The target is an integron gene cassette protein from Pirellulaceae. The site lies mostly on β-strands, with aromatic side chains among charged ones, and takes in nearby loops and part of a helix.

Target sequence: MAETTTYFAAHSAASFDDVCTALRLRYGLPEFVVDWHDSWQYGSASTDDLWLNVTRAENNSAIETWMDQCPAGVNWQIIARFETEPADLVALLAVSLGSEPQRFQTNTG

Starting antibody Fv: VH: QVQLQESGPGLVKPSETLSLTCSVSGGSVSGAAWTWIRQPPGKGLEWVGYIQGDGSTNYNPSLKSRITISVAPSKNHFSLELTSMTAADTAVYYCARVGHMSPQSFDYWGQGTLVTVSS VL: DIVMTQSPVSLPVTPGEPASISCNSSQSLQDKIRIYNLDWYLQKPGQSPKLMIYLADIQFFGVPDRFSGSGSGTDFTLKISRVEAEDVGVYYCMQSLQLPFTFGPGTRVDIK

The predicted pose of the binder on its target:
């Protein structure tokens, strides 16, 4: 079954917990499993239909160090894996972040 | 930045107990999950076991009667004890943190410590 | 135990050329939440292993885009689009679907 993985980036001062909660409540996800890696706070959660990883860096340079295609000046990365993109995903991210997310990579397998 | 460092004896006599400690810096040992992995010289990697933040443990069945993994929060350490050592247990032993980006991925590793079993 | 296999055992490459490493599991690594519990680790000479790819195709923090993972079920692939000298070492796949966690035997990538 082909699945799509899409990467979003954003610059935002939004609360990590508030963004995760909005996504969780909208898509019926379990509680995000959250942790830190270096300067990155991240969380992931999934259902049968959607997997999400949300990362917020303390500074913008942390995000750009591992993805060549990542826009400069961002401190959020959201990875979504699905068969069909939820129609409201981009809108929900924009509202939760308070800024428009930039889709910068999409892989279909 | 989280850093892990193994410490313990480099030489262990047959039938004795190996005791290794992993020191954690730049983060807390409490509430996280921790694992040990070993690698015999010139060979592949073998998962030894782990301990979760709630203290629950899971051990490789091939070793499980000989393994104890524990956490010492006051010292910010976790440890491995492996009893009844034999030559087959000679290996580089790594400690690692179990990250939460997926169910079980190892995101920080110590540098490894060679433990040789010889008489 | 889930048995992991890898091919080739050794892969000599010329810098700038692509490399492809295969990993096979004795049973499907998909769990019931549509996640493939397959990691790739690189152990550079004299170093400890480092996580490169998780969930079959997600690059770990700081891993360059030239590394990509793919696959599903029992068959997985790691690709390096253009090998650099710093990429030499032994690549291991690991399954984390079932205890005990098991590694593949490794694929040594080296400059020829």
């Amino acid at each position: 079954m082909a699945e799509t993985t899409t990467y979003f980036a954003a610059h935002s001062a939004a609360s990590f917990d508030d963004v995760c909660t909005a996504l969780r409540l909208r898509y019926g996800l379990p509680e995000f499993v959250v942790d830190w890696h270096d300067s990155w706070q991240y969380g992931s959660a999934s259902t049968d239909d959607l997997w999400l990883n949300v990362t917020r860096a303390e500074n913008n340079s942390a995000i750009e160090t591992w993805m060549d295609q990542c826009p400069a000046g961002v401190n959020w990365q959201i990875i979504a894996r699905f068969e069909t993109e939820p129609a409201d995903l981009v809108a929900l991210l924009a509202v939760s972040l308070g800024s428009e997310p930039q889709r910068f990579q999409t892989n279909t397998g | 930045q989280v850093q892990l460092q193994e410490s313990g004896p480099g030489l262990v006599k047959p039938s004795e107990t190996l005791s290794l400690t992993c020191s954690v810096s730049g983060g807390s040992v409490s509430g996280a999950a921790w694992t040990w992995i070993r690698q015999p010289p010139g060979k592949g990697l073998e998962w030894v076991g782990y301990i979760q933040g709630d203290g629950s443990t899971n051990y490789n069945p091939s070793l499980k009667s000989r393994i104890t993994i524990s956490v010492a929060p006051s010292k910010n350490h976790f440890s491995l004890e492996l009893t009844s050592m034999t030559a087959a247990d000679t290996a580089v032993y790594y400690c690692a943190r179990v990250g939460h980006m997926s169910p079980q991925s190892f995101d920080y590793w110590g540098q490894g410590t060679l433990v040789t079993v010889s008489s | 135990d889930i048995v992991m296999t890898q091919s080739p055992v050794s892969l000599p490459v010329t810098p700038g050329e692509p490399a492809s490493i295969s990993c096979n599991s004795s049973q499907s690594l998909q769990d019931k939440i549509r996640i493939y519990n397959l990691d790739w680790y690189l152990q550079k000479p004299g170093q400890s292993p480092k996580l490169m790819i998780y969930l079959a195709d997600i690059q770990f923090f700081g891993v360059p885009d030239r590394f990509s993972g793919s696959g599903s079920g029992t068959d997985f692939t790691l690709k390096i689009s253009r090998v650099e000298a710093e990429d030499v070492g032994v690549y291991y796949c690991m399954q984390s679907l079932q205890l005990p966690f098991t590694f593949g035997p490794g694929t040594r990538v080296d400059i020829k």

All structures and binding outcomes here are computed predictions, not measurements. Antibody residues carry H: (heavy) or L: (light) and are numbered sequentially along each chain. Unprefixed residues are the target's. Each variant is compared with the parent sequence, the best design so far.

## Neighbours in CDR-H3

H:His100 rests on Val33 and hydrogen-bonds to Asp35, while H:Met101 lies against Tyr42. What follows from H:His100 to Asn with H:Met101 to Leu?

The pair is predicted to be beneficial and enters the parent sequence. Both residues keep their packing partners, and H:Asn100 makes backbone hydrogen bonds with Asp35 and Tyr42. The loop may sit better against the strands, though either mutation could be responsible.

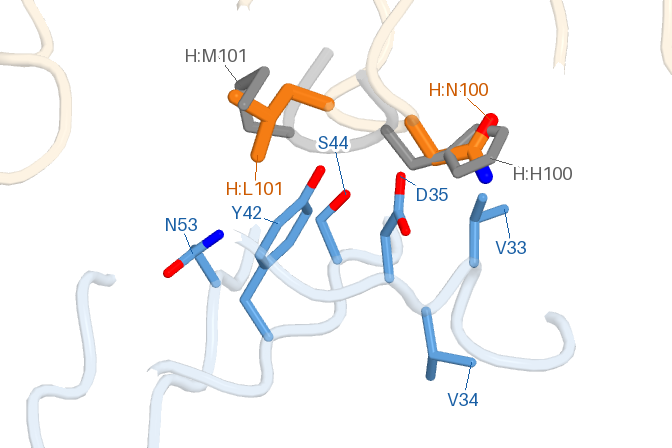
H:His100 to Asn and H:Met101 to Leu near Val33, Asp35 and Tyr42, with old side chains gray, new ones orange and target residues blue. In every panel, a dashed line is a polar contact in that particular model; the text goes by what most predictions agree on, which may be fewer bonds.

## Two histidines

H:Asp107 sits near the similarly charged Asp35, and L:Phe60 leans on His37. How does H:Asp107 to His with L:Phe60 to His fare?

This variant is predicted to be strongly deleterious. H:His107 only grazes His37 and Tyr42, L:His60 still meets His37, and backbone hydrogen bonds to Tyr42 and Arg81 disappear elsewhere. Perhaps the smaller, more polar ring replaces phenylalanine poorly, outweighing any relief of charge repulsion.

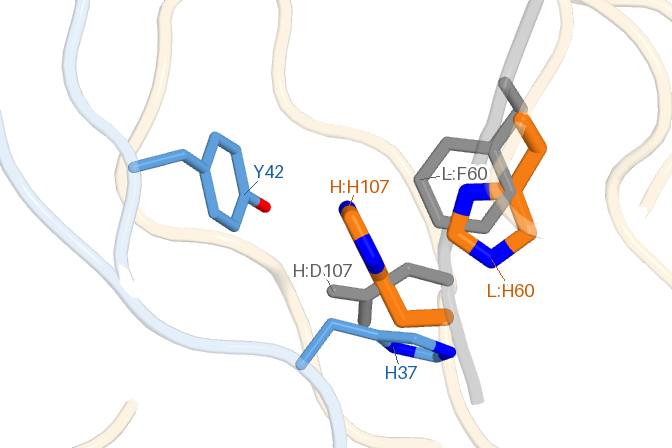
H:Asp107 to His and L:Phe60 to His, with His37 and Tyr42.

## A methyl group and a charge

H:Gly99 brushes Asp35 and Tyr42, and L:Gln30 has no lasting target contact. Do H:Gly99 to Ala and L:Gln30 to Arg matter?

Together they are predicted to be beneficial, and both carry forward. Alanine touches as lightly as glycine did, L:Arg30 just reaches Glu3, and H:Asp107 gains a hydrogen bond to His37. With other contacts lost, the cause is unclear, although alanine may stiffen the loop.

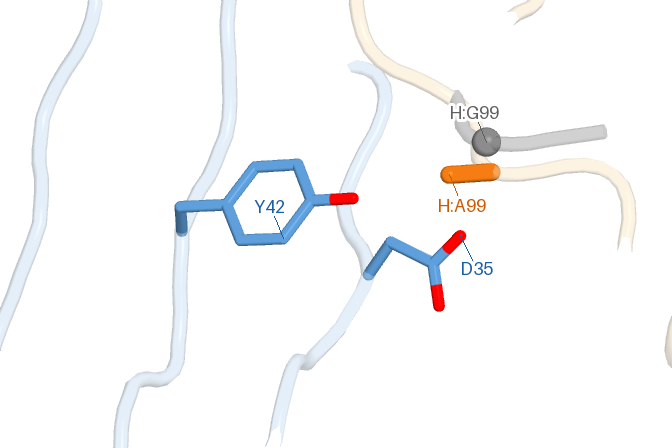
H:Gly99 to Ala beside Asp35 and Tyr42.

## Facing Asp35 and Arg81

H:Asn100 hydrogen-bonds to Asp35, and L:Asp57 forms a salt bridge with Arg81. What about H:Asn100 to Lys with L:Asp57 to Tyr?

The combination is predicted to be deleterious. Lysine lies against Val33 and Asp35 without forming a salt bridge, and tyrosine contacts Arg81 and Gly109. Trading polar bonds for packing alone probably accounts for the loss.

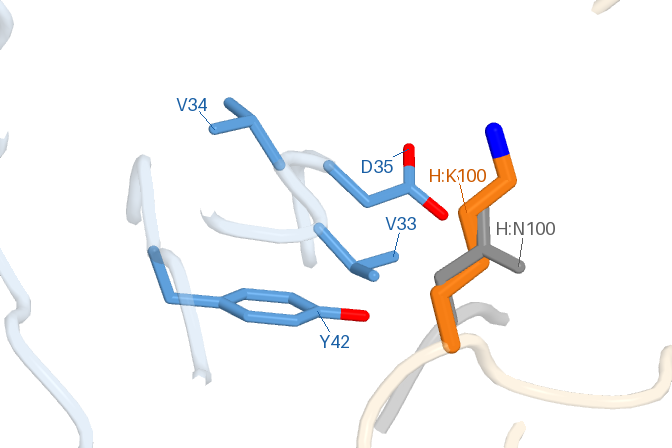
H:Asn100 to Lys near Val33, Asp35 and Tyr42.

## Across both chains

H:Asn100 bonds to Asp35, H:Tyr108 hydrogen-bonds to His37 and Asp38, and L:Arg34 pairs with Glu3. What comes of H:Asn100 to Phe, H:Tyr108 to Arg and L:Arg34 to Lys?

The trio is predicted to be strongly deleterious. The antibody cannot be placed reliably on the target, so there are no trustworthy contacts to explain why.

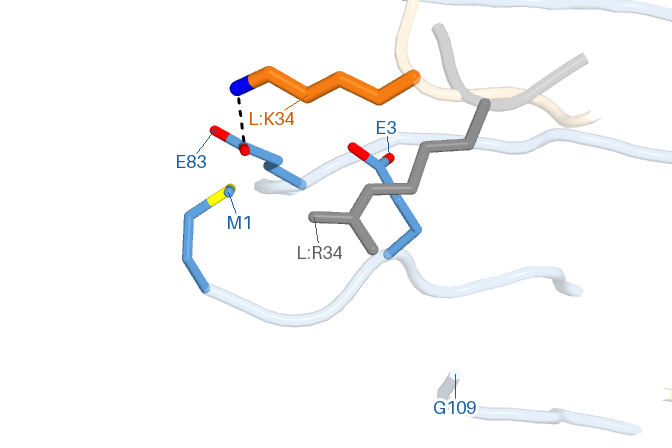
L:Arg34 to Lys, shown with Glu3 and Glu83.

## The base of CDR-H3

H:Arg97 makes a salt bridge with Asp35 and bonds to the Trp36 backbone, while H:Tyr108 holds His37 and Asp38. How do H:Arg97 to Leu and H:Tyr108 to His compare?

They are predicted to be strongly deleterious. Leucine makes no stable contact, and histidine touches His37 without tyrosine's hydrogen bonds. The polar network along this stretch of the target seems to need the original side chains' reach and bonding groups.

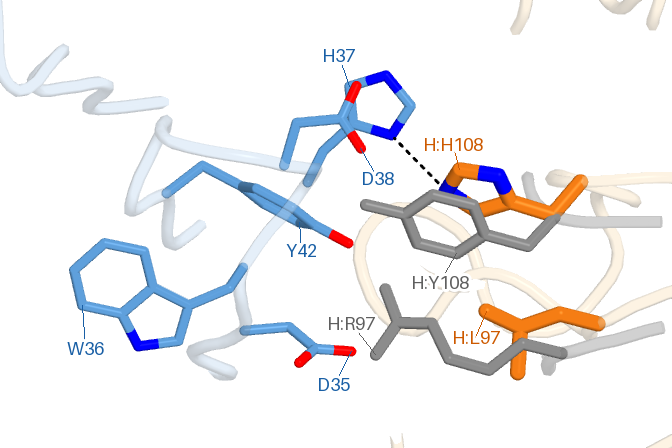
H:Arg97 to Leu and H:Tyr108 to His along Asp35, Trp36, His37 and Asp38.

## Around the aromatic cluster

H:Ala99 skims Asp35 and Tyr42, L:Asp57 pairs with Arg81, and L:Phe61 nestles among His37, Trp40, Tyr42, Thr55 and Trp66. What do H:Ala99 to Arg, L:Asp57 to Asn and L:Phe61 to Tyr bring?

Their effect is predicted to be strongly deleterious, even though they hydrogen-bond to Tyr42, Arg81 and Thr55, respectively. These bonds may not repay the loss of the Arg81 salt bridge and of L:Phe61's packing against Tyr42.

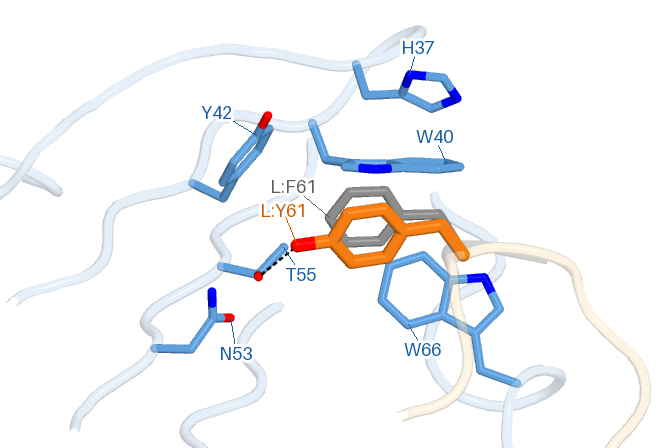
L:Phe61 to Tyr among His37, Trp40, Tyr42, Thr55 and Trp66.

## Near Tyr42 and Asn53

H:Leu101 rests on Tyr42, and L:Tyr54 lightly touches Asn53. What happens with H:Leu101 to Val and L:Tyr54 to Asn?

The variant is predicted to be deleterious. Valine still meets Tyr42, L:Asn54 has no steady partner, and H:Asn100 loses a hydrogen bond to Asp35. Valine branches close to the backbone and might shift its neighbour, but the light-chain mutation could also contribute.

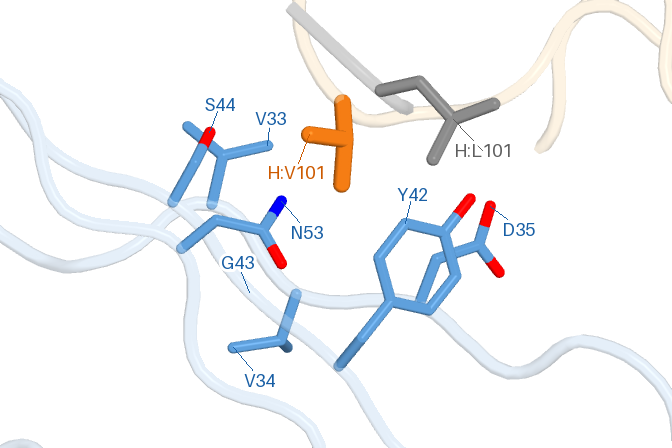
H:Leu101 to Val near Asp35, Tyr42 and Asn53.

## One ring added, one removed

H:Val98 hardly reaches Asp35, and L:Phe60 lies against His37. Where do H:Val98 to Tyr and L:Phe60 to Ser lead?

This exchange is predicted to be strongly deleterious. Neither new residue keeps contact with the target. As with the earlier histidine at L:60, losing phenylalanine beside His37 is a plausible cause, though the bulky tyrosine may also disturb CDR-H3.

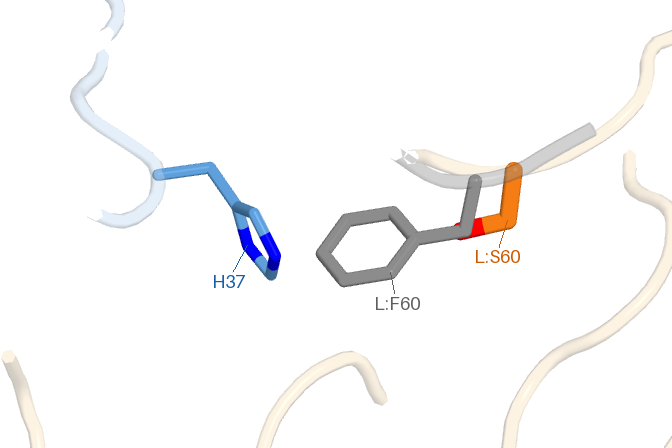
L:Phe60 to Ser beside His37.

## CDR-H2 and CDR-L1

H:Gly53 has no steady target contact, L:Arg34 forms a salt bridge with Glu3, and L:Ile35 sits on Trp51. What results from H:Gly53 to Pro, L:Arg34 to Leu and L:Ile35 to Leu?

The set is predicted to be beneficial, and all three join the parent sequence. L:Leu34 gives up the salt bridge but lies against Glu3 and Arg81, keeping a backbone hydrogen bond to the latter. L:Leu35 stays on Trp51, and proline remains off the target. Better packing or a more rigid CDR-H2 could explain the gain.

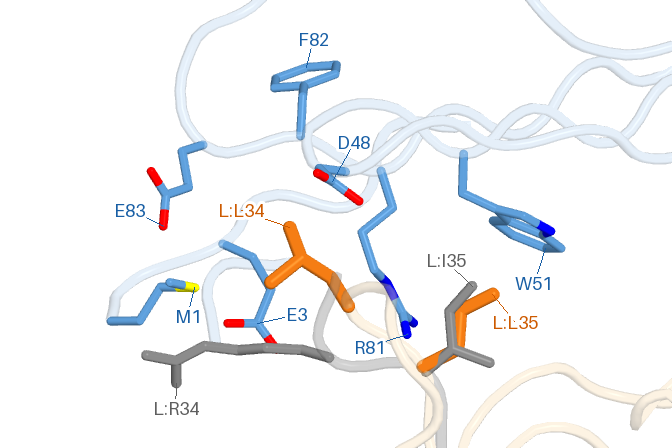
L:Arg34 to Leu and L:Ile35 to Leu near Glu3, Trp51 and Arg81.

## Two light-chain loops

L:Arg30 now has no regular partner, while L:Ile58 covers Trp51 and Ile79. How does the design respond to L:Arg30 to Lys and L:Ile58 to Thr?

These mutations are predicted to be strongly deleterious. Lysine also finds no partner, and threonine only skims Trp51, Ile79 and Arg81. The likelier cause is a smaller, polar side chain facing a hydrophobic patch.

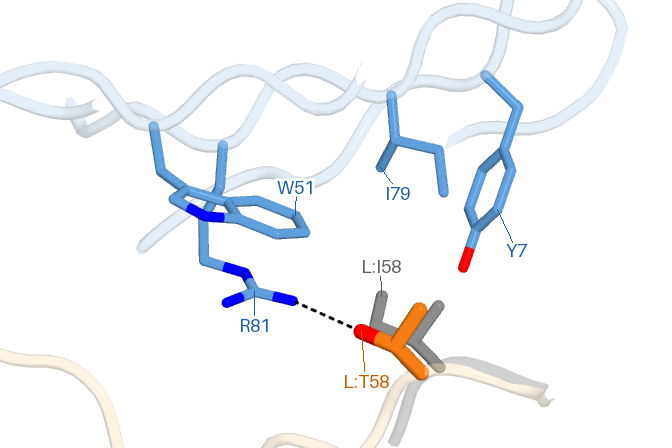
L:Ile58 to Thr facing Trp51, Ile79 and Arg81.

## Beside Asp48

H:Gly55 makes no lasting contact, and L:Ile33 touches Asp48. What would you expect from H:Gly55 to Leu with L:Ile33 to Lys?

The pair is predicted to be neutral, so the parent sequence stays. Leucine does not engage the target, while lysine keeps the Asp48 contact and adds a salt bridge to Glu83. That bridge may only just repay the cost of displacing water from the charges.

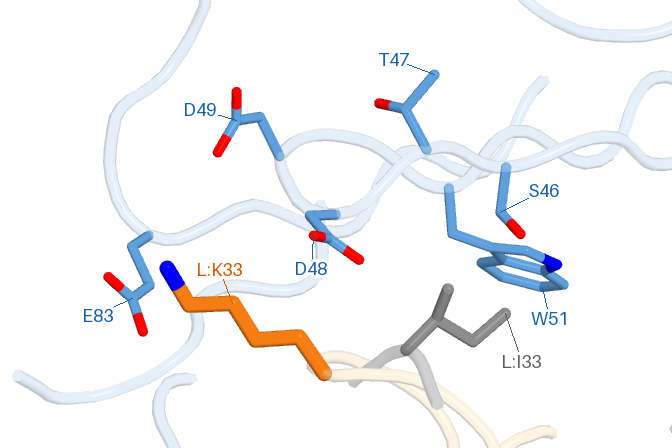
L:Ile33 to Lys near Asp48 and Glu83.

## An isomer and a glycine

H:Leu101 contacts Tyr42, and L:Asp57 pairs with Arg81. What is the effect of H:Leu101 to Ile and L:Asp57 to Gly?

It is predicted to be deleterious. Isoleucine adds a backbone hydrogen bond to Tyr42, but glycine cannot keep the salt bridge. H:Asn100 also loses a hydrogen bond to Asp35, as it did beside valine, hinting that β-branching at H:101 unsettles the loop.

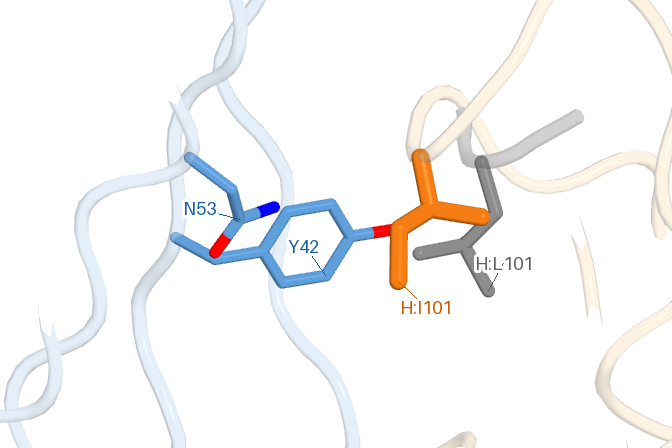
H:Leu101 to Ile with Tyr42 and Asn53.

## CDR-H3 and CDR-L1

H:Val98 grazes Asp35, H:Tyr108 lies on Trp36 and His37 while bonding to Asp38, and L:Arg30 has no steady partner. How do H:Val98 to Ala, H:Tyr108 to Met and L:Arg30 to Tyr turn out?

Jointly they are predicted to be strongly deleterious. Methionine merely brushes His37, and the other two make no stable contact. Losing H:Tyr108's ring and hydroxyl probably matters most.

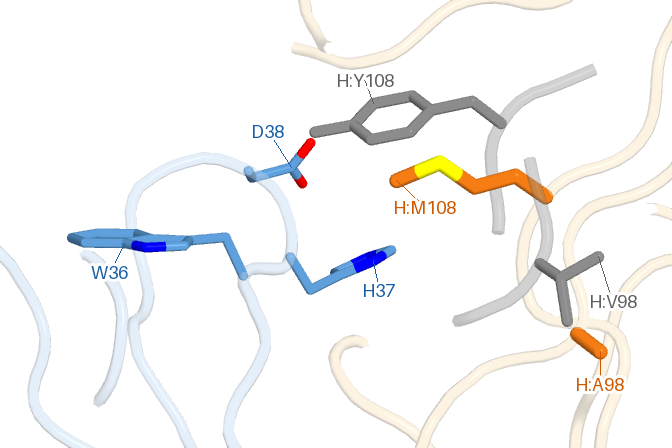
H:Tyr108 to Met and H:Val98 to Ala, with Trp36, His37 and Asp38.

## Two charged positions

H:Arg97 engages Asp35 and Trp36, and L:Asp57 pairs with Arg81. What do H:Arg97 to Gly and L:Asp57 to Glu do?

This variant is predicted to be strongly deleterious. Glutamate preserves the Arg81 salt bridge and adds a hydrogen bond to Thr5. Glycine, however, loses arginine's contacts, and H:Asp107 lets go of His37, pointing to the heavy-chain mutation as the likely cause.

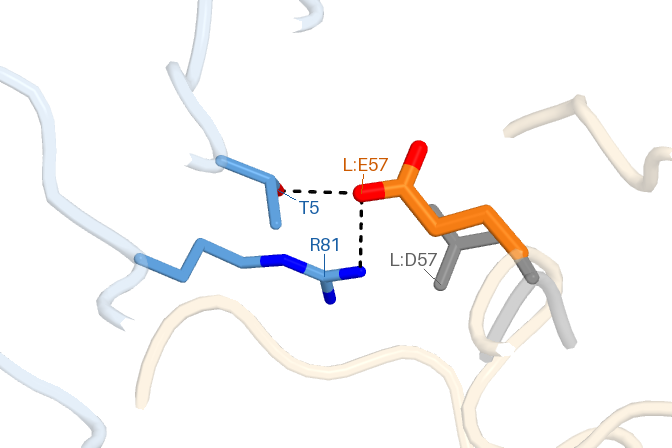
L:Asp57 to Glu near Thr5 and Arg81.

## The resulting design

The best design combines H:Gly53 to Pro, H:Gly99 to Ala, H:His100 to Asn, H:Met101 to Leu, L:Gln30 to Arg, L:Arg34 to Leu and L:Ile35 to Leu. It is predicted to be far better than the start, with a confidently modelled interface.

Its sequence: VH: QVQLQESGPGLVKPSETLSLTCSVSGGSVSGAAWTWIRQPPGKGLEWVGYIQPDGSTNYNPSLKSRITISVAPSKNHFSLELTSMTAADTAVYYCARVANLSPQSFDYWGQGTLVTVSS VL: DIVMTQSPVSLPVTPGEPASISCNSSQSLRDKILLYNLDWYLQKPGQSPKLMIYLADIQFFGVPDRFSGSGSGTDFTLKISRVEAEDVGVYYCMQSLQLPFTFGPGTRVDIK

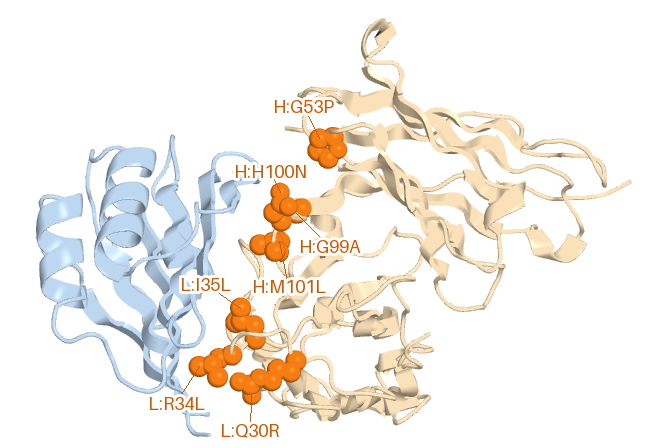
The final complex, with the target pale blue, the antibody pale orange and side chains that differ from the start as orange spheres.

Mutations were always made in groups, so preferences at single positions are inferences. Along Asp35 to Asp38, the predictions favor specific polar partners: arginine at H:97 for the salt bridge, asparagine at H:100 for hydrogen bonding, and tyrosine at H:108 for both its ring and its hydroxyl. Opposite Arg81, they favor keeping aspartate at L:57.

Over the aromatic surface, they favor hydrophobic side chains: leucine at H:101 on Tyr42, phenylalanines at L:60 and L:61 around His37 and its neighbours, and L:Leu35 and L:Ile58 on Trp51. Leucine also serves at L:34, where a charge appears dispensable.

The predictions disfavor smaller or more polar residues at L:58, L:60 and L:61, β-branched ones at H:101, and any of the tried replacements for H:Arg97 or H:Tyr108. They favor preserving these contacts over adding a hydrogen bond or salt bridge elsewhere.